# A nanobody against a bacterial HEPN domain protein

A lysine projected from the helical surface of the target, a bacterial HEPN domain-containing protein, offering both a charged tip and a hydrocarbon stem. All structures and binding outcomes described here were computed, not measured.

Target: MGTPPNEAVKYRLQRAEEAYHDALTLAESGGWNSCVNRLYYSCFYAVSALLLKDNLSSPKHTGVRGIFNKEYVRTGIISKDHARLYNDLFERRQEADYGDFVYFEESEISPLLPQVKDLLDSITRILVQD

Starting nanobody: QVQLQESGGGLVQAGGSLRLSCAASGTISKLYAMGWYRQAPGKEREFVAAIVFNLITVYADSVKGRFTISRDNAKNTVYLQMNSLKPEDTAVYYCAVFDILNLRSGEYAYWGQGTQVTVSS

Co-folded model of the target and the binder:
Amino acid sequence: MGTPPNEAVKYRLQRAEEAYHDALTLAESGGWNSCVNRLYYSCFYAVSALLLKDNLSSPKHTGVRGIFNKEYVRTGIISKDHARLYNDLFERRQEADYGDFVYFEESEISPLLPQVKDLLDSITRILVQD
Amino acid sequence: QVQLQESGGGLVQAGGSLRLSCAASGTISKLYAMGWYRQAPGKEREFVAAIVFNLITVYADSVKGRFTISRDNAKNTVYLQMNSLKPEDTAVYYCAVFDILNLRSGEYAYWGQGTQVTVSS
């Protein structure tokens, strides 16, 4: 038997914040490729929490993205700007993890930090509304 | 057991600023949030702002952009910076510890005693 749904949702939000905190630490150290990875996972965990609250899930990253776009972005629940952010991080994480000679610079990644924070806040606001 | 003590309320002119503080003593579950509610005379208590874990913040629409919640984990203290205050912000402000997924009154673990904020025209 799994964790009760509300506890699992809160756990995923906690993982999202932990990943965001790690991204901030990596940015301070100049580790921009690793920072992108942590920013992606921060968003992924928050999006997964949102899906789980509505009894939705997928075992694949592409599945999570597909459900997110269909159920929350196309419906207007999540803004198009936040959708572009998530999709951009999805693609950059692939480049950072598996690409040869990929080096992200501060100017590319630093602006994403406040945008990811805004996405986490927005998802959390949706989750705590009655 | 959590005890909450608010401070920083007072009388201020419209357009002014105040900073509320809430010091917490005791143990707070990491799955709970700290935040602020307010109650004007004759009205129901309403949500103002919360900080979830250490970084995530949520605001009521009526205060977004004017109020900022923050946390000092070393002092176990939450702050509410209130800028561009309006007469409509007049209320008793309560610090609260609550379950992050439930904002109904029965779901809060603890409330402070409240601090009065009065914004004059």

Numbering runs sequentially along each chain, not by an antibody scheme. The nanobody's CDR1 and CDR3 loops met that lysine, target Lys10, while CDR2 lay across target Glu17, Asp121 and Arg125. Every mutation was made in the nanobody, on the best design so far, called the parent.

Design 1. Tyr32Glu changed a CDR1 residue with no steady contact, and Leu101Phe a CDR3 residue resting on target Asn6, Val9, Lys10 and Leu127. The pair ranked better and became the parent. Glu32 formed a salt bridge with Lys10, though near the like-charged target Glu7. Phe101 kept leucine's partners, perhaps covering them more fully, but neither mutation was tested alone.

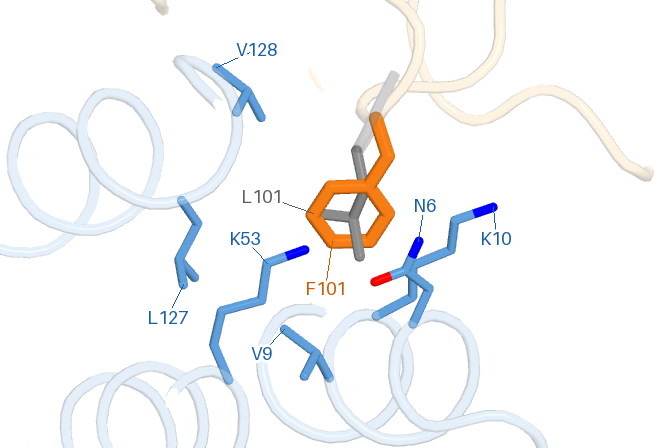
Leu101Phe near target Val9, Lys10 and Leu127, with the old side chain gray, the new one orange and target residues blue. In every panel, a dashed line is a polar contact in that particular model; the text goes by what most predictions agree on, which may be fewer bonds.

Design 2. Ile100His and Phe101Tyr altered neighbors, the first touching target Lys10 and Val128, the second the patch around Val9 and Leu127. The result ranked far worse, with no reliable binding pose. Both added polar atoms against largely nonpolar surface, and either could have been responsible.

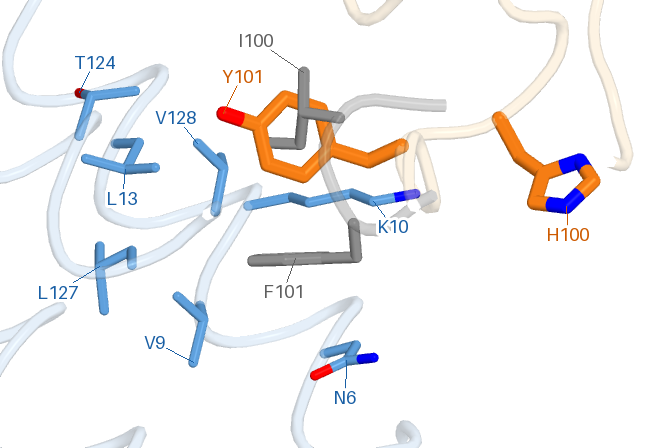
Ile100His and Phe101Tyr, overlaid on the parent's pose, near target Lys10, Leu127 and Val128.

Design 3. Asp99Tyr replaced a carboxylate that paired with target Lys10 and sat near Glu7. This was a much poorer predicted binder. Tyr99 hydrogen-bonded to Glu7 and lay against Lys10, but the salt bridge disappeared, as did the contact between nanobody Ile100 and target Val128. Lost charge pairing or a crowded loop could explain the drop.

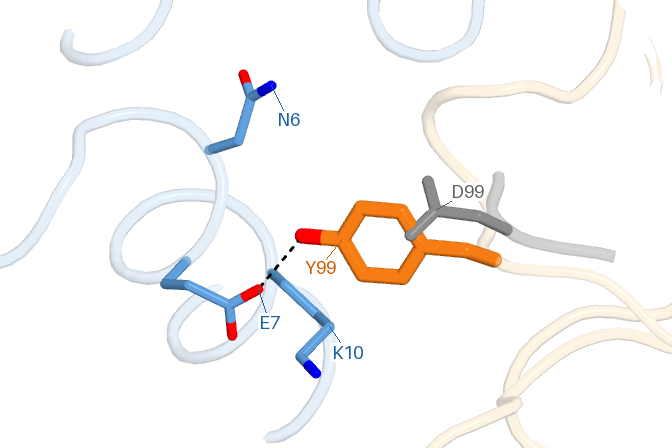
Asp99Tyr beside target Asn6, Glu7 and Lys10.

Design 4. Ile100Asp put an acid where isoleucine had touched target Lys10 and Val128. It was expected to hurt badly, and the nanobody found no dependable placement. Despite the nearby positive charge, this position probably needed hydrocarbon against the lysine's stem and the valine.

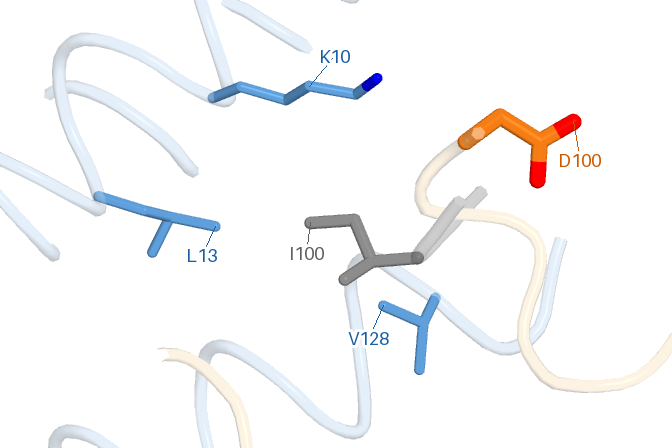
Ile100Asp, overlaid on the parent's pose, near target Lys10, Leu13 and Val128.

Design 5. Phe101Asp removed the ring lying on target Asn6, Val9, Lys10 and Leu127. The design ranked far worse, and its docking was uncertain. A short, charged side chain would cover little of this hydrophobic patch and be costly to bury.

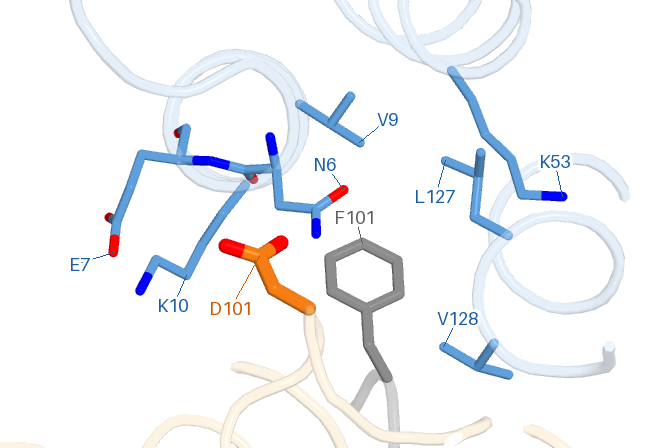
Phe101Asp among target Asn6, Val9, Lys10 and Leu127.

Design 6. Phe53Arg replaced a CDR2 ring touching target Leu13, Gln14 and Glu17, while Phe101Leu restored the original residue by Val9 and Leu127. Predicted binding was far weaker, with no trustworthy pose. Since the starting nanobody had docked with Leu101, suspicion fell on Arg53, a poor partner for Leu13, although it was not tested alone.

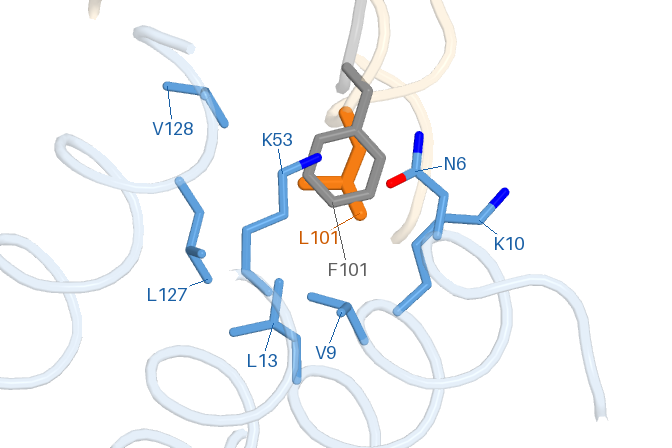
Phe101Leu near target Val9, Lys10 and Leu127.

Design 7. Glu32Trp exchanged the acid between target Lys10 and Glu7 for a large ring. The ranking was essentially unchanged, and the parent was kept. Trp32 made no lasting contact, so the salt bridge seemed dispensable, perhaps because repulsion from Glu7 had offset it. This pointed indirectly to Phe101 as the source of the first gain.

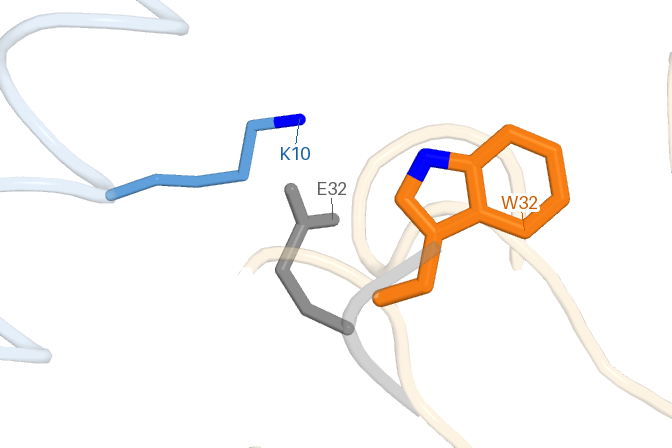
Glu32Trp beside target Lys10.

Design 8. Ile100Leu swapped the residue against target Lys10 and Val128 for its isomer. This was a better predicted binder and became the parent. Leu100 touched the same two residues, so the contacts did not explain the gain, though its different branching may have fitted more comfortably.

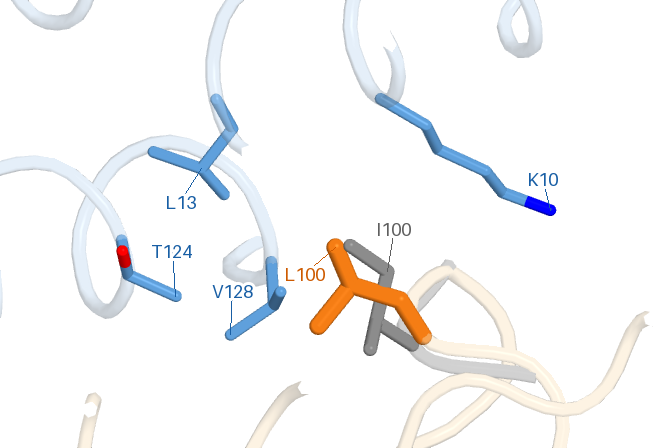
Ile100Leu near target Lys10, Leu13, Thr124 and Val128.

Design 9. Glu32Asp shortened an acid paired with target Lys10, and Leu100Glu replaced the leucine touching Lys10 and Val128. Together they ranked far worse and gave no convincing complex. Glu100 was the likelier cause, since position 32 had tolerated tryptophan whereas an acid at 100 had already fared badly.

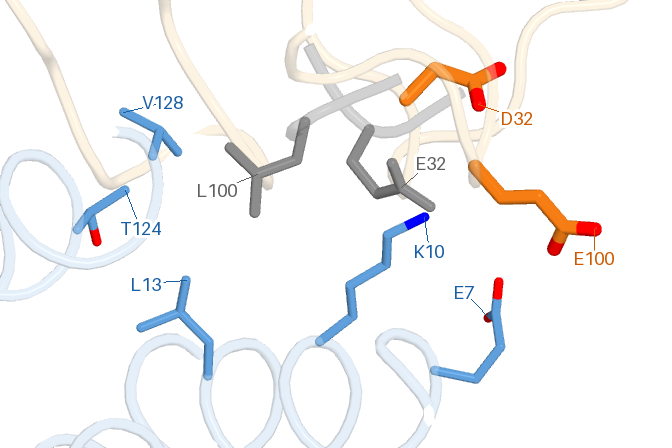
Glu32Asp and Leu100Glu, overlaid on the parent's pose, near target Glu7, Lys10 and Val128.

Design 10. Ile56Gly removed a CDR2 side chain resting on target Leu120 and Thr124, and Phe101Leu shrank the ring by Val9, Leu127 and Val128. The nanobody was predicted to bind far more weakly, without a well-defined pose. Both mutations reduced hydrophobic cover, and glycine may also have loosened CDR2.

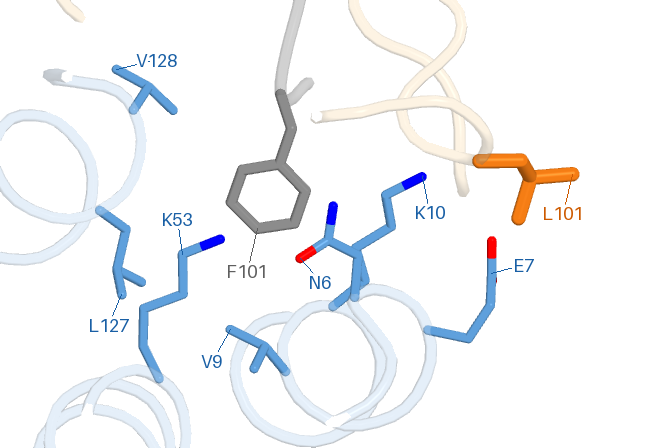
Phe101Leu, overlaid on the parent's pose, near target Val9, Leu127 and Val128.

Design 11. Leu55Gln changed a residue that touched target Glu17 and His21 and made backbone hydrogen bonds to Glu17 and Lys117. Asp99Trp replaced a salt-bridge partner of Lys10. The combination ranked far worse and could not be placed reliably. Trp99 echoed the earlier cost of a ring there, leaving the effect of Gln55 unknown.

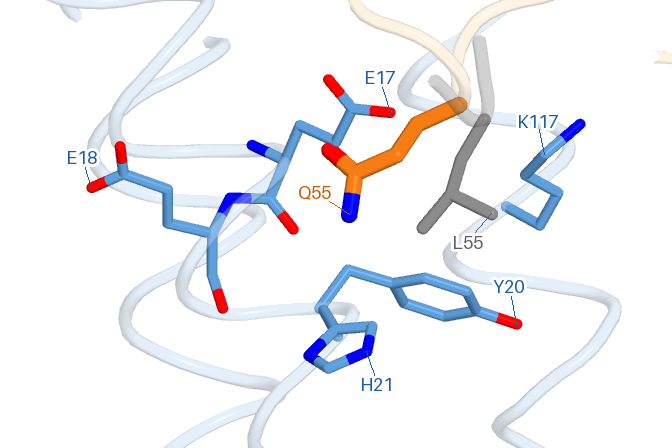
Leu55Gln, overlaid on the parent's pose, near target Glu17, His21 and Lys117.

Design 12. Thr57Ser trimmed a residue hydrogen-bonded to target Lys117 and Asp121, while Leu103Gly removed a side chain touching Val128. This made a much poorer predicted binder, with an unresolved pose. Serine retained a hydroxyl, so lost packing and added flexibility at 103 seemed the more plausible, though unproven, explanation.

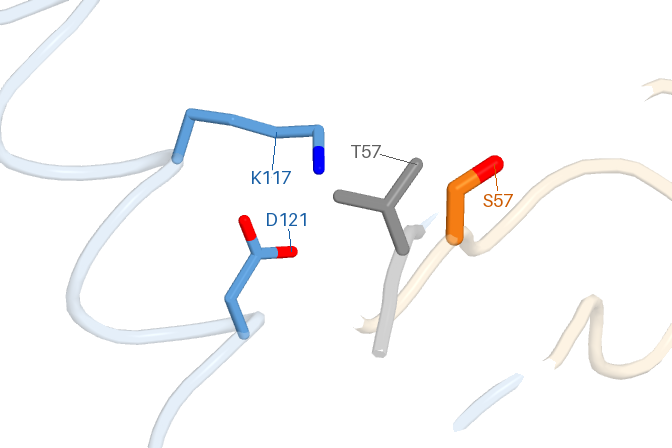
Thr57Ser beside target Lys117 and Asp121.

Design 13. Leu55Arg replaced the leucine against target Glu17 and His21, and Arg104Lys changed a CDR3 residue touching Gln129. The pair was expected to hurt severely, and no credible pose emerged. Lysine preserved the charge at 104, suggesting that the long, charged Arg55 fitted poorly even beside an acid.

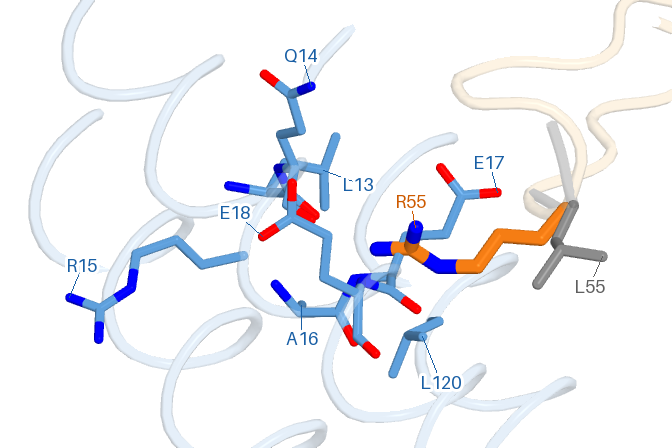
Leu55Arg, overlaid on the parent's pose, near target Gln14, Glu17 and Glu18.

Design 14. Arg104Met removed the charge from the residue lying on target Gln129. It ranked better and was carried forward. Met104 only grazed Val128, so new packing hardly accounted for the gain. Shedding a charge at the interface's edge may have helped.

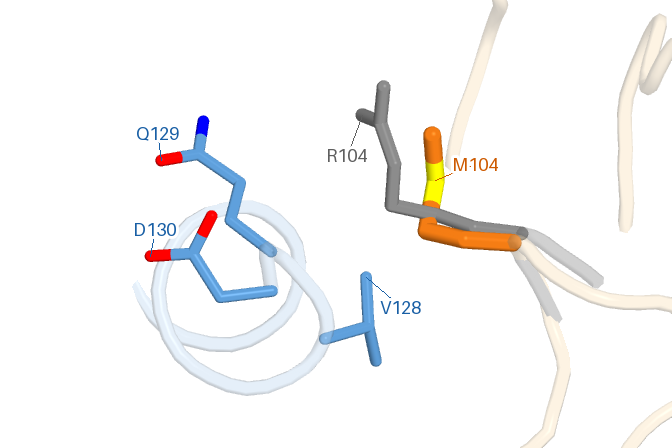
Arg104Met near target Val128, Gln129 and Asp130.

Design 15. Leu55Tyr enlarged the residue against target Glu17 and His21, while Met104Ile changed the one brushing Val128. The design ranked far worse than its parent. Yet Tyr55 kept leucine's contacts and added a hydrogen bond to His21, and Ile104 rested against Val128. These contacts left the loss unexplained, a reminder that extra interactions need not improve a prediction.

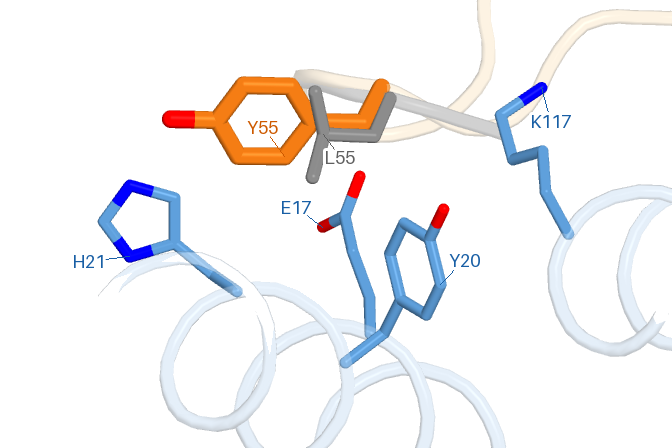
Leu55Tyr near target Glu17, Tyr20, His21 and Lys117.

The best overall was design 14, carrying Tyr32Glu, Ile100Leu, Leu101Phe and Arg104Met. It ranked far better than the start, with a confidently predicted interface.

Final nanobody: QVQLQESGGGLVQAGGSLRLSCAASGTISKLEAMGWYRQAPGKEREFVAAIVFNLITVYADSVKGRFTISRDNAKNTVYLQMNSLKPEDTAVYYCAVFDLFNLMSGEYAYWGQGTQVTVSS

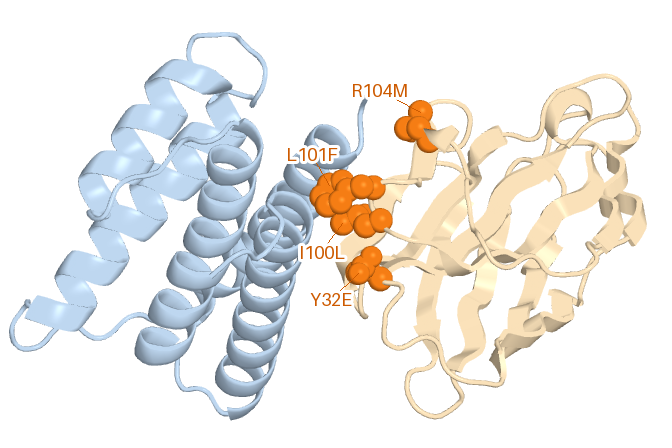
The final complex, with the target pale blue, the nanobody pale orange and side chains differing from the start as orange spheres.

The predictions favored a nanobody that met target Lys10 in two ways: Asp99 paired with its charge, while Leu100 and Phe101 covered its stem and the neighboring Val9, Leu127 and Val128. They disfavored acids at 100 or 101 and a bulky ring at 99. Position 32 was permissive, and methionine beat arginine at 104.

The favored designs also kept CDR2's backbone hydrogen bonds to target Glu17, Lys117, Asp121 and Arg125, along with the salt bridge from framework Asp61 to Arg125. Hydrophobic Phe53, Leu55, Ile56 and Leu103 and hydrogen-bonding Thr57 appeared worth preserving, although each was changed only alongside another mutation.